# Minibinder design against a Bhargavaea DUF1934 protein

The target was a DUF1934 domain-containing protein from Bhargavaea, or possibly one domain of it. Its binding site lay mostly on β-strands, with hydrophobic side chains bordered by polar and charged ones. The starting binder had 91 residues and three helices.

Target sequence: MNGGIQMNIPEEGRAVSIRLVTTVRQPGEKPFRNFIRAEGQLIEKAGKTYLSFKETADGQEIRTMVRLGHEEGLIMRNGDVSMRLPLVPGERREGRYGNGSMDLPLTVKTDSVRYEPGSQGRFAAAYDLLSGSETVGTYDVEFIYSEGKA

Starting binder: MSEEQQKEMIERAERLRKRRSKDLKEIMKDDEDFDEETRKKLRELLRFVISLMILLMGIRPNSKEDREKKQDIMEELQFMYNEVKKRLKKK

Structure prediction before any mutation:
Amino acid sequence: MNGGIQMNIPEEGRAVSIRLVTTVRQPGEKPFRNFIRAEGQLIEKAGKTYLSFKETADGQEIRTMVRLGHEEGLIMRNGDVSMRLPLVPGERREGRYGNGSMDLPLTVKTDSVRYEPGSQGRFAAAYDLLSGSETVGTYDVEFIYSEGKA
Amino acid sequence: MSEEQQKEMIERAERLRKRRSKDLKEIMKDDEDFDEETRKKLRELLRFVISLMILLMGIRPNSKEDREKKQDIMEELQFMYNEVKKRLKKK
Repeated sequence: MNGGIQMNIPEEGRAVSIRLVTTVRQPGEKPFRNFIRAEGQLIEKAGKTYLSFKETADGQEIRTMVRLGHEEGLIMRNGDVSMRLPLVPGERREGRYGNGSMDLPLTVKTDSVRYEPGSQGRFAAAYDLLSGSETVGTYDVEFIYSEGKA
Repeated sequence: MSEEQQKEMIERAERLRKRRSKDLKEIMKDDEDFDEETRKKLRELLRFVISLMILLMGIRPNSKEDREKKQDIMEELQFMYNEVKKRLKKK
């Protein structure tokens, strides 16, 4: 066992396998689900827990960081896509979604978040993205992670 | 997402983009007064354009053909977004 601080907050993240399941519902369109598998890290810093992973396709890289919380969360992505979505149930928070040539100011209306920590953990959220008062889409995301082999 | 599923989503986005481009062109033909009914149509159009841009930004095509098609669609959507936003700012 490491020293007390390192036992509670590792200097680097712990390696995890990650599955991301996203369900997208857009007005007038059939719902669809997207599945992503990634390798990443579970990081505890300053009393907060983060899930960090990278996705690489065609030489392009997107880095994702999710702050995992029981009452709220935050999804950030940087790369070809730039995204910052505060997930605070009962509140309408300003979010950002874009790429290198534009930035879409959107409102994030979060219905729920749920965080189940552990060596096999889960973070789920349900939220709407709005432009003004109009719903752009409705999203369910589920991050499932495992330390080592499951 | 499978390559087949990604290709289907790209083709669907192109069909929807073309339809909405027609809607925008029809609105622009009658460019005299932007009454509340026209503004409502523009807000709805903006919502659809944003929805498609977000959808496409979530797709990472593996083939060069699909990447180029996605980029072409995205550029057209960005143009439409700017045009609609510009018109909605006029009061």

All structures and binding changes were predicted computationally, and none was confirmed by measurement. Each candidate added substitutions to the current lead, initially the starting binder, and was compared with it. Residues belong to the binder unless marked as the target's.

## Helix 2 and its flanking contacts

The first candidate, I54W with R67S, gave a large loss in predicted affinity. I54 in helix 2 had rested against target Y97, and R67 in helix 3 had formed a salt bridge with target D58. Tryptophan adds bulk and serine removes the charge, but the complex could not be modelled reliably, leaving the cause uncertain. Neither was kept.

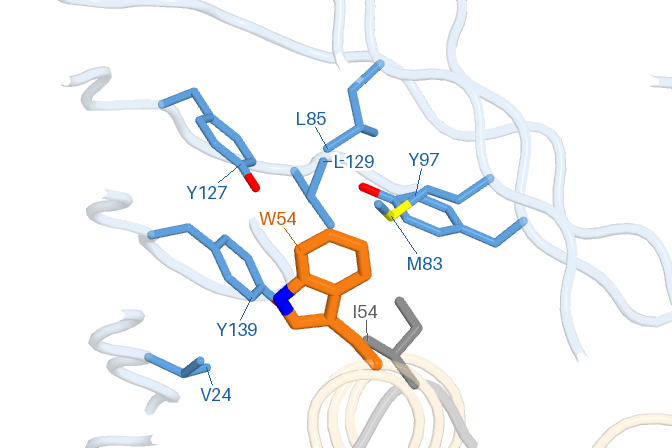
I54W near target Y97, Y127 and Y139, with the old side chain gray, the new one orange and target residues blue. Each close-up shows one of several predicted models, with close polar atoms joined by dashes; the text goes by what most predictions agree on, which may be fewer bonds.

What M1Y with R47Y did to predicted binding was reduce it sharply. The N-terminal M1 had lain against target F32 and N34, and R47 in helix 2 against target P27, E134, T135 and V136. A rigid aromatic ring may have fitted poorly at either place, though no dependable binding arrangement emerged to show this. The starting binder remained the current lead.

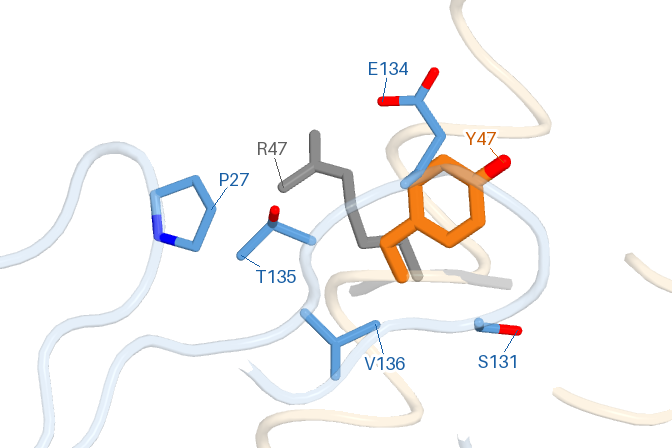
R47Y beside target P27, E134, T135 and V136.

The candidate carrying R47A and Q78E far outperformed the current lead in predicted binding. A47 kept only the contact with target E134. In helix 3, E78 still lay against target M102 and added a hydrogen bond to target S101, for which a carboxylate is a good acceptor. R12 in helix 1 also gained hydrogen bonds to target Q26 and the backbone of target K30. Losing the arginine may have let the binder settle differently, but the two effects were not separated. This became the current lead.

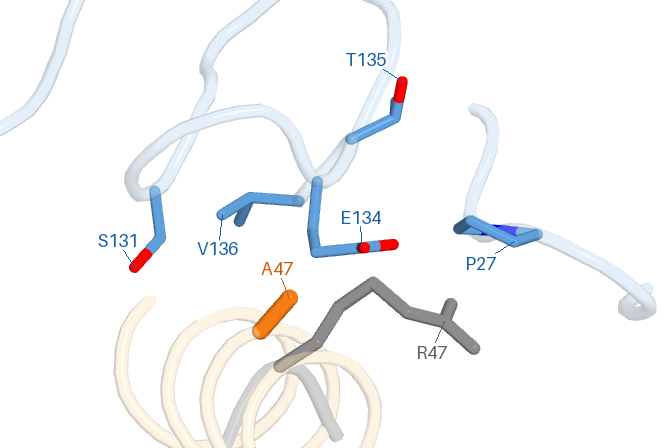
R47A beside target P27, E134, T135 and V136.

## Helix 3 and the acidic edges

R67K with E78K had essentially no effect on predicted binding. K67 preserved the positive charge and the salt bridge to target D58. K78 lost the hydrogen bond to target S101 but still touched target M102, suggesting that this bond was dispensable. The current lead stayed.

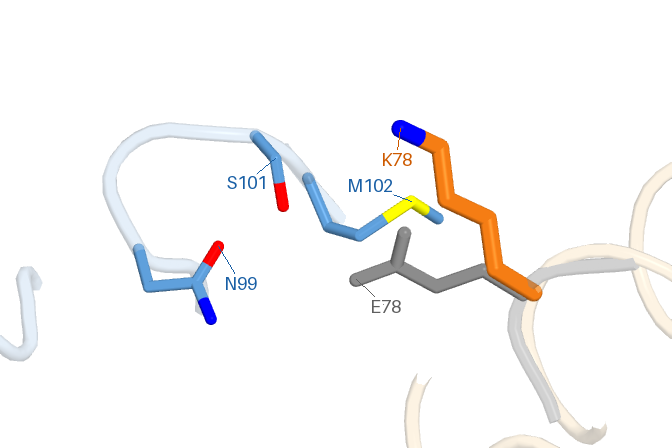
E78K near target N99, S101 and M102.

In the modelled complex, the R15L and L52I candidate bound about as favorably as the current lead. R15 in helix 1 had only grazed target E29, and leucine made no lasting contact. Position 52 in helix 2 merely brushed target Q26 with either side chain. Both positions appeared peripheral, and neither substitution was kept.

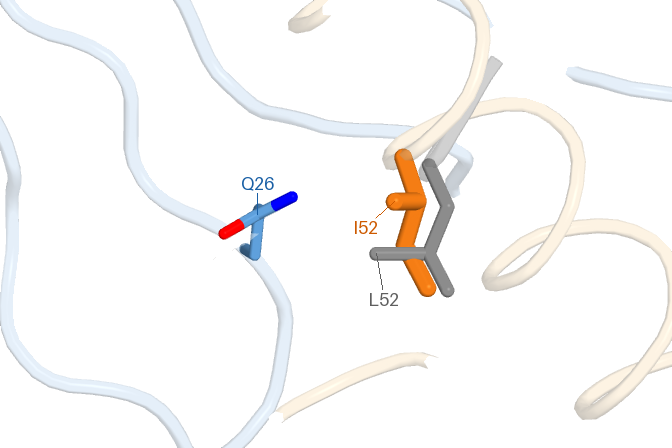
L52I next to target Q26.

Introducing M9L and A47K was predicted to leave binding intact. In helix 1, L9 lay against target F32 as methionine had. K47 added a salt bridge to target E134 without a net benefit, perhaps because exposed charge pairs compete with water. Position 47 could evidently hold a long, flexible side chain, but the current lead was unchanged.

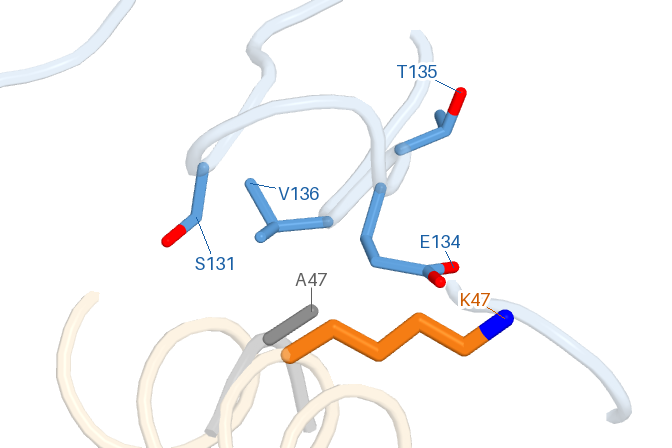
A47K near target E134 and V136.

## Helix 1 and the target's Q26–F32 stretch

R12Y with I54V produced a loss in predicted affinity. Tyrosine replaced the hydrogen bonds from R12 to target Q26 and the target K30 backbone with one to target E29. V54 still met target Y97, with a shorter side chain. Either altered hydrogen bonding or poorer filling could have been responsible, and both substitutions were dropped.

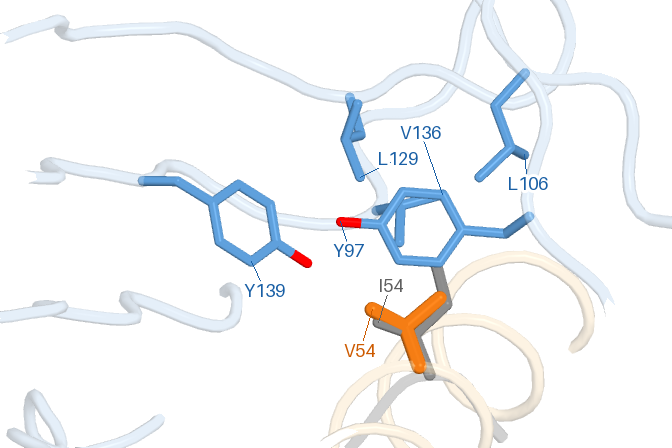
I54V among target Y97, L106, L129 and Y139.

The effect of R12K with R15D was to reduce predicted binding. K12 formed a salt bridge with target E29 but lost the hydrogen bonds that arginine's branched guanidinium group had supplied. D15 made no persistent contact and put a negative charge near that same target glutamate. Charge alone seemed unable to replace R12, although D15 may have shared the blame. Neither was retained.

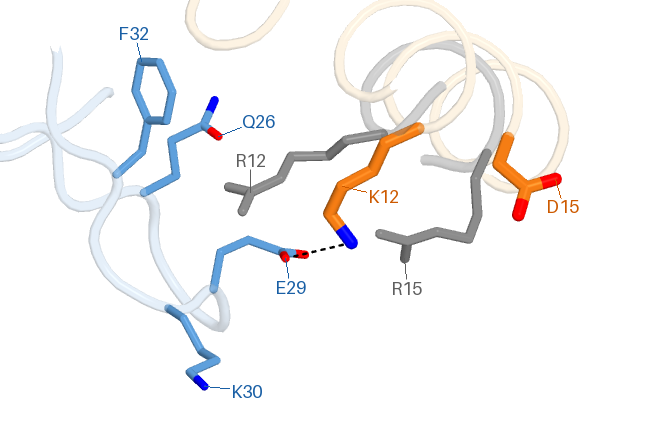
R12K and R15D near target Q26, E29, K30 and F32.

## The loop after helix 2

The E44K and R60A candidate outperformed the current lead in predicted binding. E44 in helix 2 had sat near the similarly charged target E134, whereas K44 lay against it. In the loop, R60 had formed a salt bridge with target D80 but also approached the positive target R77. A60 gave up both and kept contact with target I62. Relief of repulsion at either position plausibly explained the gain, and this became the current lead.

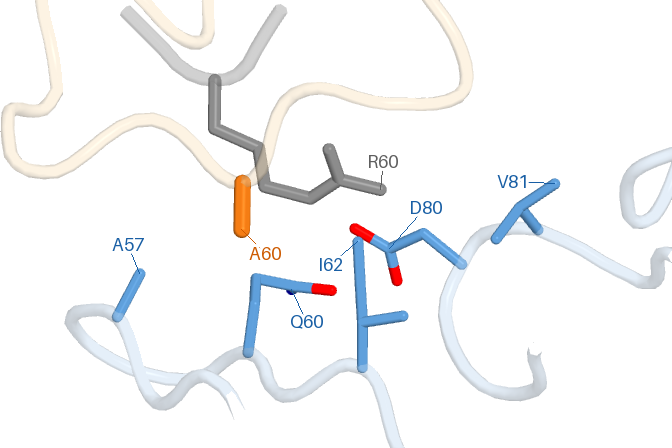
R60A near target A57, I62, D80 and V81.

R19M with A60W greatly weakened predicted binding. M19 in helix 1 lost the arginine's salt bridge to target E29 and found no steady partner. W60 reached target A57 and Q60 as well as I62, while M1, Q5 and M9 lost contacts with target I36 or N34. The bulky ring may have shifted the binder, or the salt bridge may have mattered. The pair was discarded.

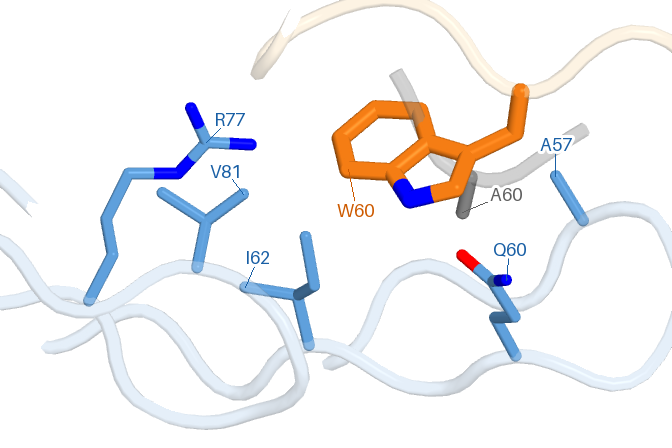
A60W beside target A57, Q60, I62 and R77.

In the computed complex, the R12Y and P61H candidate bound far less favorably than the current lead. Y12 kept the contact with target F32 but lost arginine's hydrogen bonds. P61 had only skimmed target A57 and D58; H61 made a backbone hydrogen bond to target Q60, though removing proline may have loosened the loop. Helix 2 also lost contacts with target E134 and F32. Neither substitution was carried forward.

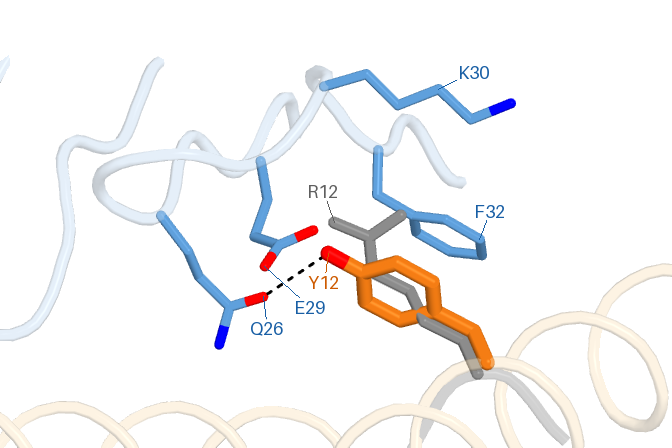
R12Y near target Q26, K30 and F32.

## The hydrophobic face and its rim

Introducing F48W and I54R in helix 2 was predicted to lower binding substantially. W48 added target P27 to the phenylalanine's contacts with target Q26 and E29. R54 reached beyond target Y97 to L129 and Y139 and formed a hydrogen bond with target Y127. Burying a charge among these largely nonpolar side chains probably cost more than the new contacts returned, though W48 may have contributed. The current lead stayed.

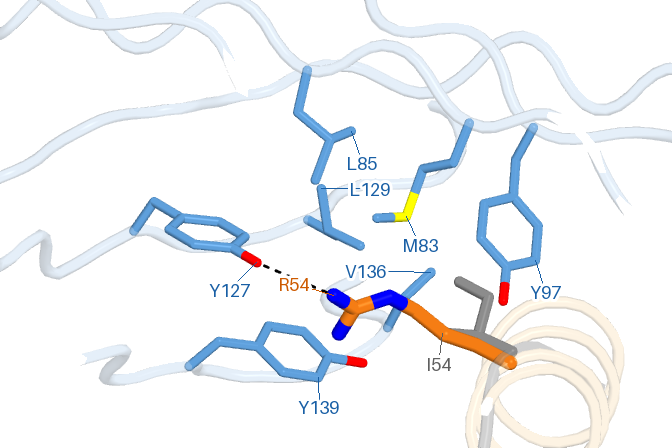
I54R among target Y97, Y127, L129 and Y139.

R12K with I50V brought a large loss in predicted affinity. K12 scarcely reached target K30 and F32 and lacked arginine's hydrogen bonds. In helix 2, the shorter V50 kept target V136 but lost target L104. Both the polar anchoring and the hydrophobic fit appeared to suffer, and neither substitution was kept.

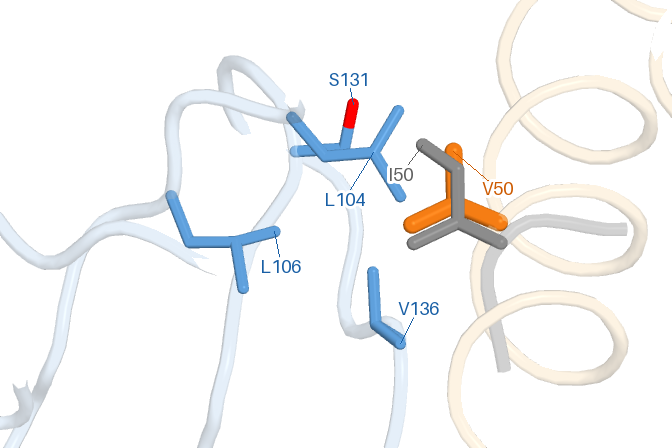
I50V near target L104, L106 and V136.

For L52V with M57K, the predicted result was reduced binding. V52 stayed marginal to target Q26. M57, late in helix 2, had contacted target V81 and G98; K57 touched target V81 and Y97 and formed a salt bridge with target D80. Meanwhile, M53 lost target L104 and Y81 lost target M102, suggesting that the new charge disturbed nearby packing. The pair was not adopted.

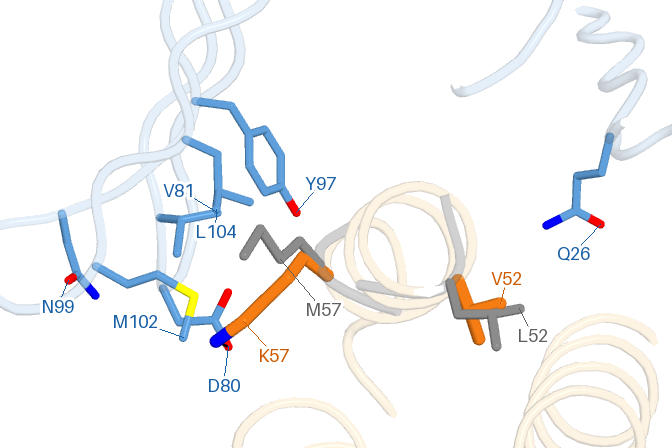
M57K and L52V with target Q26, D80, V81 and Y97.

The M9L and I59L candidate paralleled the current lead in predicted binding. L9 kept target F32 but lost target N34. In the loop, I59 had hardly reached target I62, and L59 made no stable contact. These conservative substitutions seemed tolerated but were not kept.

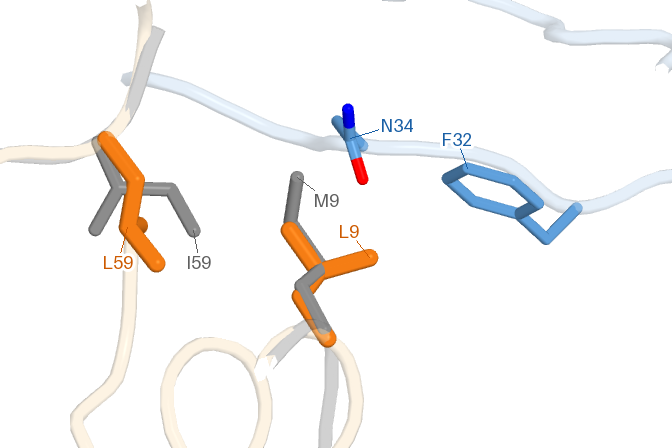
M9L and I59L, with target F32 and N34.

## What the target wants from a binder

The best design carried E44K, R47A, R60A and Q78E. It was predicted to bind far better than the starting binder, with a confidently modelled interface.

Final binder: MSEEQQKEMIERAERLRKRRSKDLKEIMKDDEDFDEETRKKLRKLLAFVISLMILLMGIAPNSKEDREKKQDIMEELEFMYNEVKKRLKKK

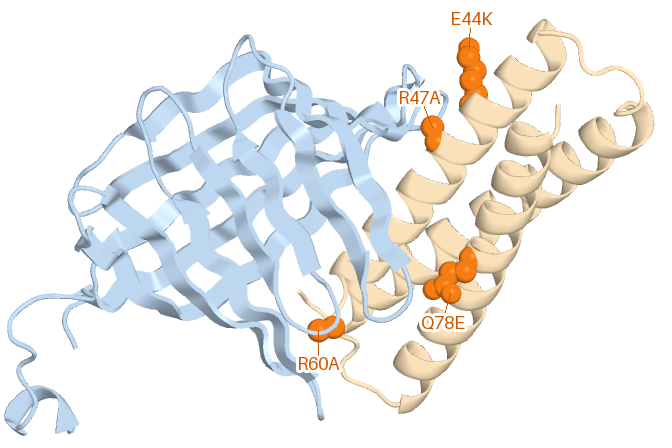
The final complex, with the target pale blue, the binder pale orange and the side chains that differ from the start as orange spheres.

The predictions favored a hydrophobic helix 2 face, with isoleucine at 50 against target L104 and V136, isoleucine at 54 against target Y97, and methionine at 57 near target V81. M53 and Y81 covered target M102 and L104. In helix 1, they favored arginine at 12 for hydrogen bonding to target Q26 and the target K30 backbone, with R19 and R20 paired to target E29. At the edges, the preferred combination was lysine at 44 and alanine at 47 near target E134, alanine at 60, and glutamate at 78, although lysine was tolerated at 47 and 78.

The predictions argued against placing charges at 54 or 57, shortening 50 or 54, replacing R12, adding bulky aromatics at 47, 54 or 60, and leaving like charges near target E134 or R77. Because substitutions came in pairs, these single-position preferences remain inferences.